# Designing a nanobody against ribonuclease PH

The target is ribonuclease PH from Cryobacterium, possibly a single domain of it: MNKRAVLKKIRDAAKARGLDYREVELTNHTGIVVGETRSTIGRHSEVAEGTARAFYKQFEKELGKGWWR

The starting nanobody, numbered sequentially along its chain: EVQLVESGGGLVQPGGSLRLSCTTSTSIFRLYGMGWYRQAPGKQRELVASISGIGDTNYADSMKGRFTISRDNARNTVFLEMNNLTTEDTAVYYCNAEVFDRSGRPYEYWGQGTQVTVSS

Folding the sequences together gives this model.
């Protein structure tokens, strides 16, 4: 999957709920903030489907259980 | 203050294996992007492998297939399993952590290093 698309999906969901969304560039990783939740993902442009699902799950507290479906 | 403590280095024969560990005491370890770097005498420090908070990994090309990075979030520990070692793998290996606060400010932490020596 395309990392940019994964992040856009998270950002759009956060905006729909009035939550803060930020991206933070690190040396080997990309950091993401949604509301009170933070996570990191690798910097490469392609993301395995399982990795994307795991990343979406990091934000369930903020965006709802199963929100990406 | 975040401290990273490496262990598992030592002397090993060519073709041998070692497992390095790096432990932190932070309550937010799962947020950290972790990595292993190495620096051989007279060379620049280079990335060996990295692993994100969710477990996705990246390896320098020369280490593919021989080295495996992993993490145990319950024990606040990142590992580097090194197999089929050669004398060219002799270096000080450093644990690295990347994190950021809620305002988006990045922080980076380094361990003191652990020596790996591959010699017959």

Nothing here is measured in a laboratory: every structure is a computer prediction, and each effect is judged from the predicted interface.

## The CDR loops and the target's His29

What happens when S52R in CDR2 is combined with S103Y/G104D in CDR3? The variant is predicted to be severely damaging. Originally, Ser52 packs against the target's Ile41 and hydrogen-bonds through its backbone to His29, while the backbone of Ser103 bonds to the target's Arg22. With all three side chains enlarged, no reliable binding arrangement emerges, and no single mutation can be blamed.

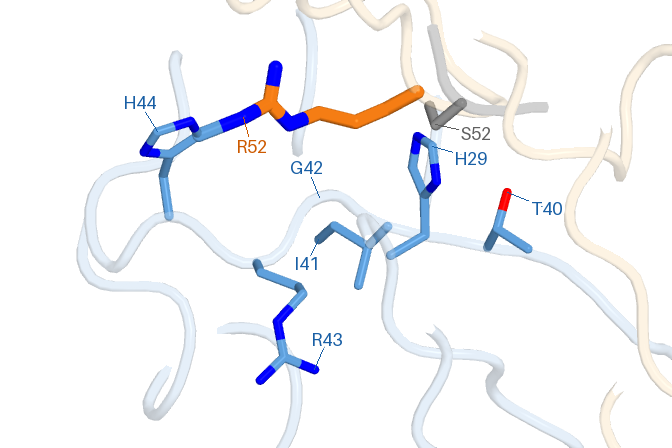
S52R near the target's His29, Thr40 and Ile41, with the old side chain gray, the new one orange and target residues blue. Only one of the repeated predictions is pictured each time, with dashes for its possible hydrogen bonds; the text counts only contacts that most of the models share.

How does G33Q/M34N in CDR1 fare? It is predicted to diminish binding sharply. Gly33 and Met34 only graze the target. Gln33 reaches the target's Asn28 and hydrogen-bonds to His29, while Asn34 makes no lasting contact. However, the binder's Leu31 and Ile51 lose their backbone bonds to the target. The glutamine may crowd a close fit, or replacing a normally buried methionine may unsettle the fold.

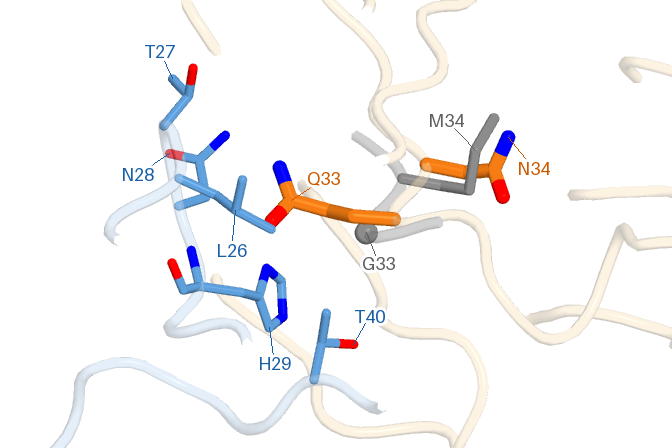
G33Q/M34N beside the target's Asn28, His29 and Thr40.

Does I28D, earlier in CDR1, make a difference? It is predicted to be neutral. Ile28 has no stable contact, and Asp28 merely brushes the target's Arg38, forming no salt bridge despite their opposite charges. The starting design remains the running best.

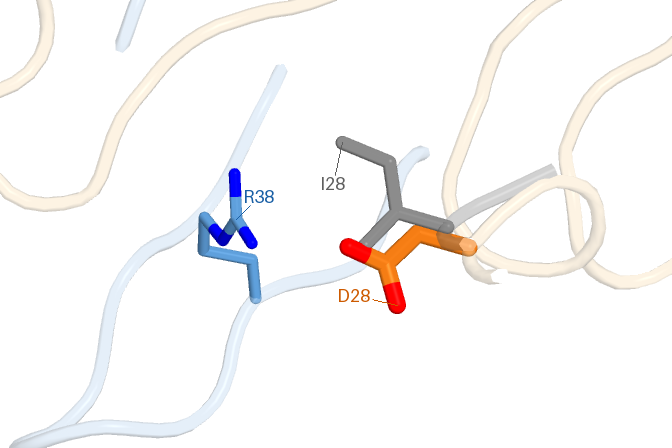
I28D and the target's Arg38.

What about I51L, a swap between isomers in CDR2? This is computed to be unfavorable. Both residues make the same backbone hydrogen bond to the target's His29, so the contacts do not explain the result.

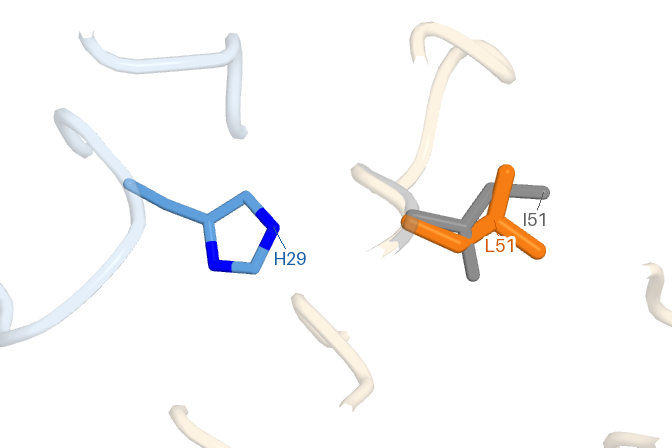
I51L next to the target's His29.

Next door, what does S52N do? It is predicted to be deleterious. Asn52 gives up serine's contacts with the target's His29 and Ile41, instead packing on Thr40 and bonding to its backbone. The binder's Gly53 and Asp56 also lose hydrogen bonds, suggesting that the larger side chain displaces the loop.

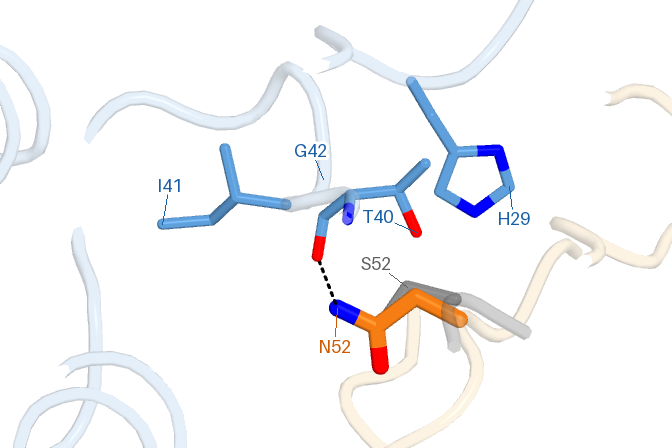
S52N among the target's His29, Thr40, Ile41 and Gly42.

## The tip of CDR2 and the CDR3 loop

How does the tip of CDR2 respond to I54V? The mutation is predicted to be tolerated, with no clear gain. Ile54 rests on the target's Ile41 and on Phe55 and Gln58 of its helix. The shorter valine rests on the target's Ala54 and Phe55, apparently trading one nonpolar fit for a comparable one. The running best is unchanged.

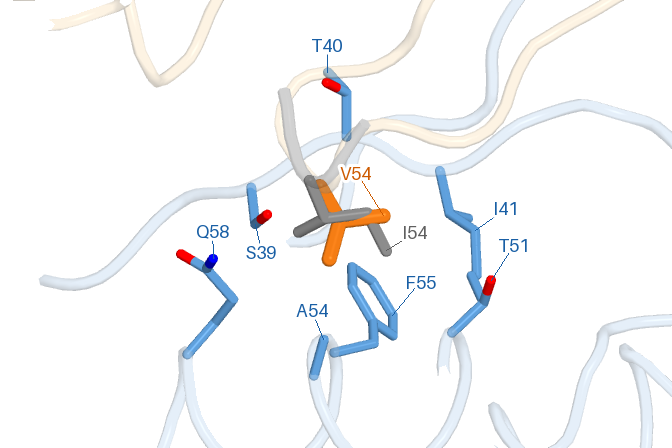
I54V facing the target's Ile41, Ala54, Phe55 and Gln58.

And if S52N is paired with I54L? The pair is predicted to diminish binding. Leu54 lies against the target's Ala54, Phe55 and Gln58, but Asn52 again abandons His29 and Ile41 for the target's Thr40. Backbone bonds from binder positions 31, 51 and 53 disappear. Since S52N is unfavorable alone, leucine need not be at fault.

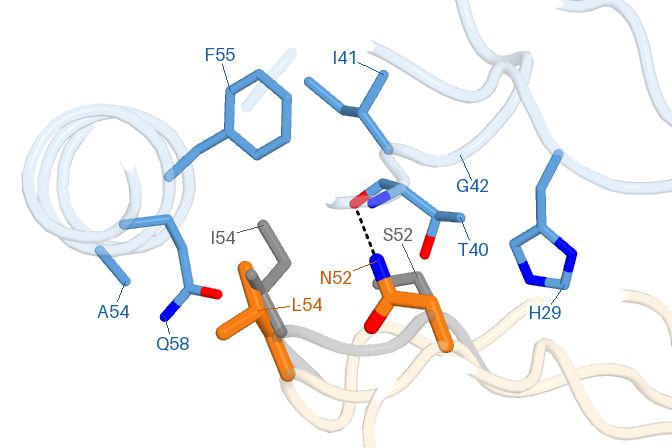
S52N/I54L with the target's His29, Thr40, Ile41 and Phe55.

In CDR3, what follows from F100W/R102P? This variant is computed to be highly unfavorable. Phe100 sits on a strand surface formed by the target's Val24, Gly31, Ile32, Val33, Arg38 and Thr40. Tryptophan keeps most of these, adding Leu26 and Ser39 but losing Ile32. Pro102 retains the backbone bond to the target's Arg22 but loses arginine's contacts with Gly35 and Glu36. Either the larger ring or proline's rigidity could be responsible.

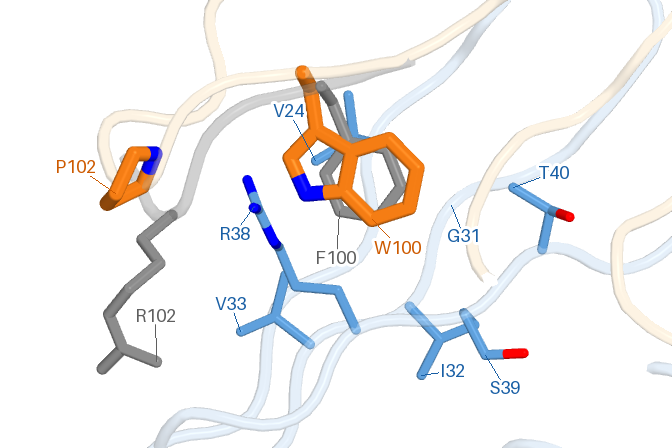
F100W/R102P by the target's Val24, Ile32, Val33 and Arg38.

Where does I54Y/S103E lead? It is predicted to be damaging. Tyr54 keeps the target's Phe55 and Gln58 and exchanges Ile41 for Thr51. Glu103 loses serine's backbone bond to the target's Arg22, with no salt bridge to replace it. The binder's Leu31 also loses its bond to the target's Thr40, and the two mutations cannot be judged separately.

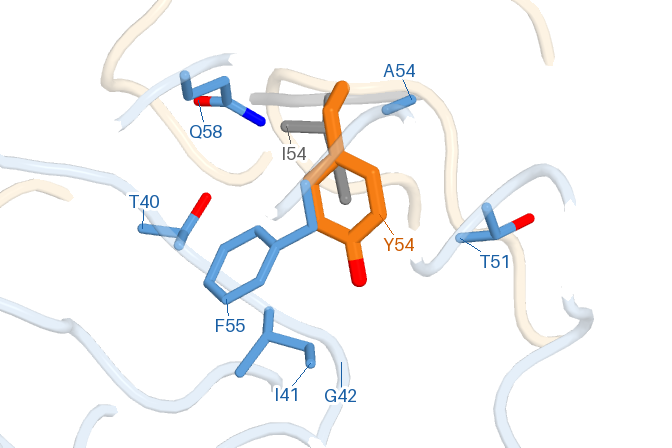
I54Y against the target's Ile41, Thr51, Phe55 and Gln58.

What is the effect of E98D, which keeps the charge on a shorter side chain? It is predicted to be deleterious. Glu98 hydrogen-bonds to the backbone of the target's Thr27, Asn28 and His29, a loop well suited to cradling a carboxylate. Aspartate keeps those bonds but loses the packing on Asn28 and the bond to Thr27's side chain. Glutamate's extra reach seems to give the better fit.

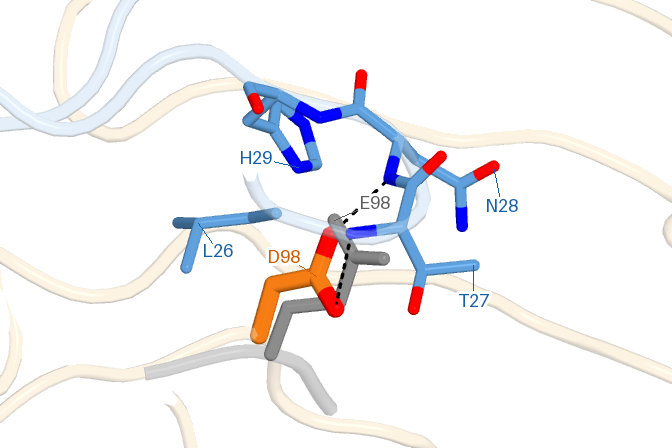
E98D at the target loop of Leu26, Thr27, Asn28 and His29.

Back in CDR2, how does G53A/I54V compare? It is predicted to be beneficial and becomes the running best. Ala53 keeps glycine's backbone bond to the target's Thr40 and adds packing against that residue, while Val54 meets the target's Ala54, Phe55 and Gln58. Because I54V alone is neutral, the gain probably comes from alanine, at least alongside valine. Its methyl group may fill a small gap and steady the loop.

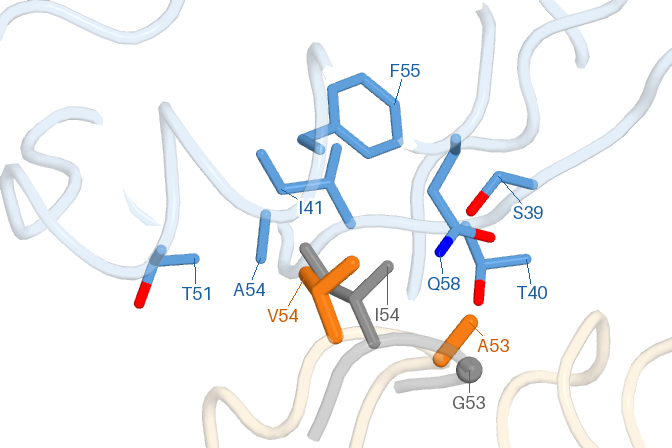
G53A/I54V near the target's Thr40, Ala54, Phe55 and Gln58.

## The target's strand around Arg38 and Thr40

On this new background, what does D56K/F100W do? It is predicted to be strongly deleterious. Asp56 had packed on the target's Ile41 and Thr51 and bonded to the backbone of Gly42, a role a long, positive lysine is unlikely to reproduce. With Phe100 enlarged as well, the complex cannot be modelled with confidence. Trp100 has now appeared in two poor variants, though never alone.

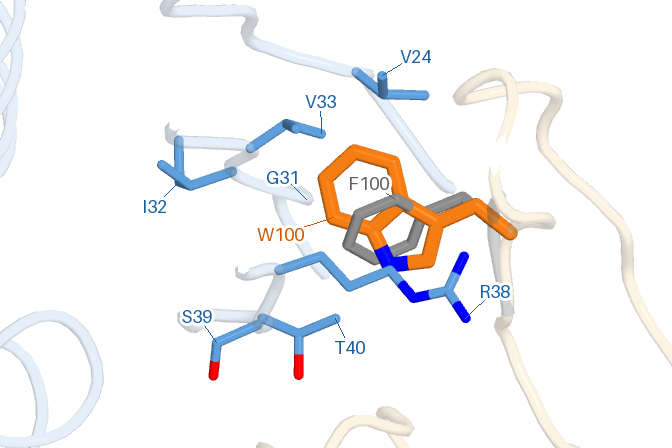
F100W over the target's Val24, Val33, Arg38 and Thr40.

How does CDR1 take L31F? The mutation is predicted to boost binding and is carried forward. Like leucine, Phe31 packs on the target's Arg38 and bonds through its backbone to Thr40. The neighboring binder residue, Tyr32, now also makes a backbone bond to that threonine. An aromatic face suits arginine's flat, positive group and may seat the loop more closely.

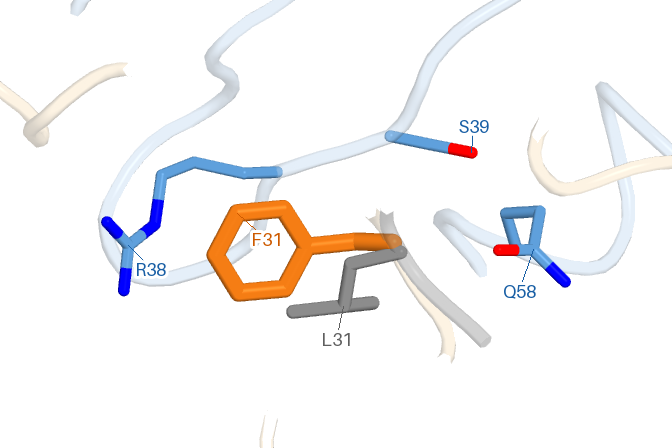
L31F beside the target's Arg38, Ser39 and Gln58.

What comes of Y32N/S52W/F100Y, with a mutation in each CDR? It is predicted to diminish binding drastically. No dependable complex is found, so Tyr32's bond to the target's Thr40 and the contacts of the binder's Ser52 and Phe100 have no modelled replacements. Tryptophan may be too bulky at 52, or a hydroxyl unwelcome at 100, but neither is tested alone.

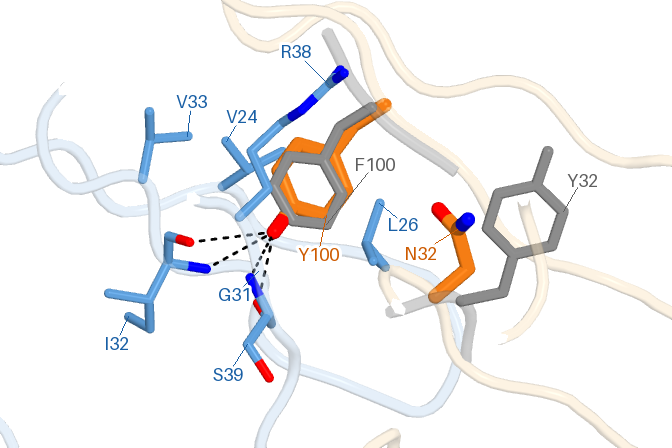
Y32N/F100Y with the target's Val24, Leu26, Val33 and Arg38.

## CDR3 and its neighboring loops

What if E98L makes this CDR3 position nonpolar? The change is computed to be very unfavorable. Leucine still packs on the target's Leu26 and Thr27 but makes none of glutamate's hydrogen bonds to that loop. The binder's Phe31 and Tyr32 also lose their bonds to the target's Thr40. Taken with E98D, this suggests that the site needs both a hydrogen-bond acceptor and sufficient length.

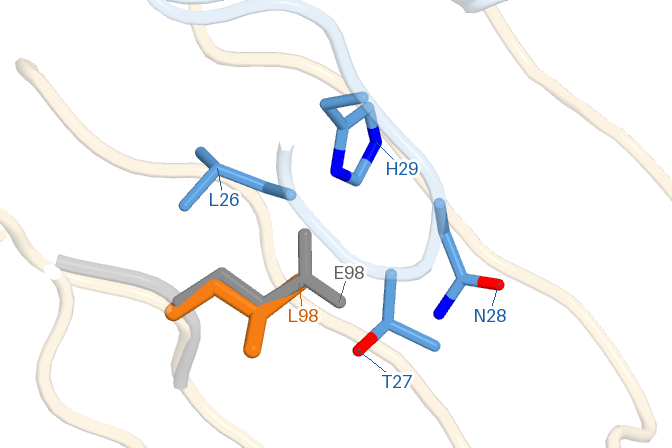
E98L at the target's Leu26, Thr27, Asn28 and His29.

How does A53G/S103R/P106A turn out? It is predicted to be damaging. Gly53 keeps the backbone bond to the target's Thr40 but no longer packs against it, and the binder's Tyr32 loses its bond there. Positions 103 and 106 stay at the fringe of the interface before and after. The result fits a useful role for Ala53, without isolating it.

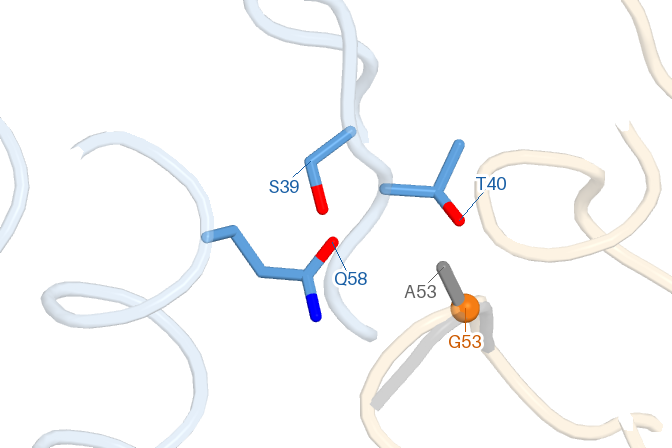
A53G near the target's Ser39, Thr40 and Gln58.

What does F31W/R102L/S103R bring? It is predicted to be advantageous and becomes the running best. Trp31 preserves phenylalanine's contacts with the target's Arg38 and Thr40. Arg102 had formed a salt bridge with the target's Glu36 but also lay close to its like-charged Arg38. Leu102 gives up the bridge, still packs on both residues and gains a backbone bond to the target's Arg22, which Arg103 only skims. Relief of repulsion and a broader ring at 31 are both plausible, but the credit cannot be divided.

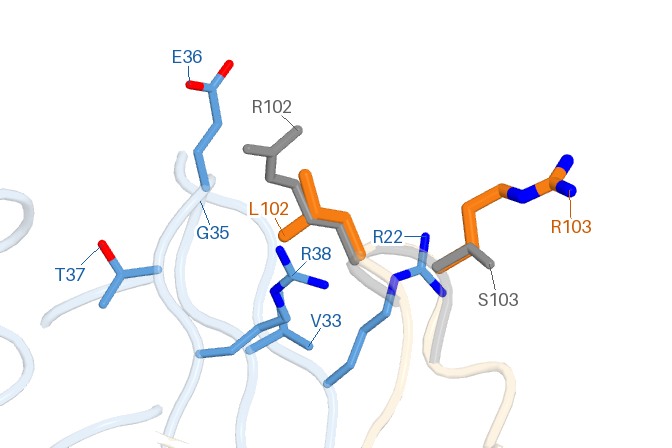
R102L/S103R by the target's Arg22, Glu36 and Arg38.

## The interface as a whole

This last variant is the overall best. It carries L31W/G53A/I54V/R102L/S103R and is predicted to bind far better than the starting nanobody.

Its sequence is: EVQLVESGGGLVQPGGSLRLSCTTSTSIFRWYGMGWYRQAPGKQRELVASISAVGDTNYADSMKGRFTISRDNARNTVFLEMNNLTTEDTAVYYCNAEVFDLRGRPYEYWGQGTQVTVSS

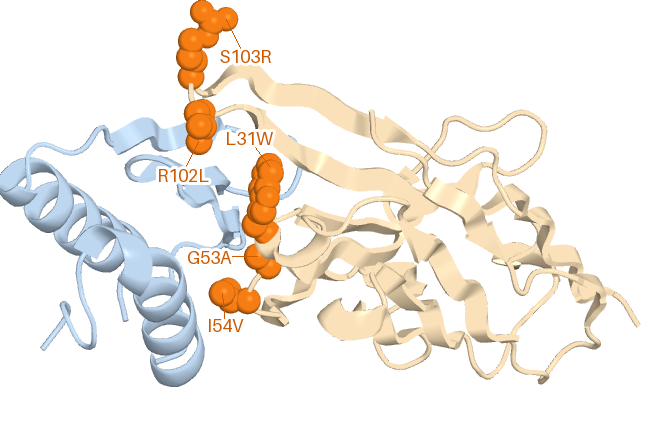
The whole final complex, with the target pale blue, the binder pale orange and side chains that differ from the start as orange spheres.

The predictions favor a binder that keeps two anchors in CDR3. Glutamate at 98 bonds into the target's Thr27–His29 loop, where both aspartate and leucine do worse. Phenylalanine at 100 covers the strand surface around the target's Val24, Val33 and Arg38. Larger rings there appear only in poor variants, always with other mutations.

Along the target's Arg38 and Thr40, the predictions favor an aromatic residue at binder position 31 and alanine at 53, with backbone bonds from 31, 32 and 53 intact. They favor keeping Ile51, the small Ser52 and Asp56, with a modest aliphatic side chain at 54 against the target's helix. Leucine is accommodated at 102, so a salt bridge there seems dispensable.

The changes to avoid, on these predictions, are added bulk at 52 and a shortened or nonpolar side chain at 98. Glutamine at 33 with asparagine at 34, proline at 102 and lysine at 56 are also suspect, though seen only in combinations. New contacts appear to be worth little when they come at the expense of the backbone hydrogen bonds to the target's His29 and Thr40.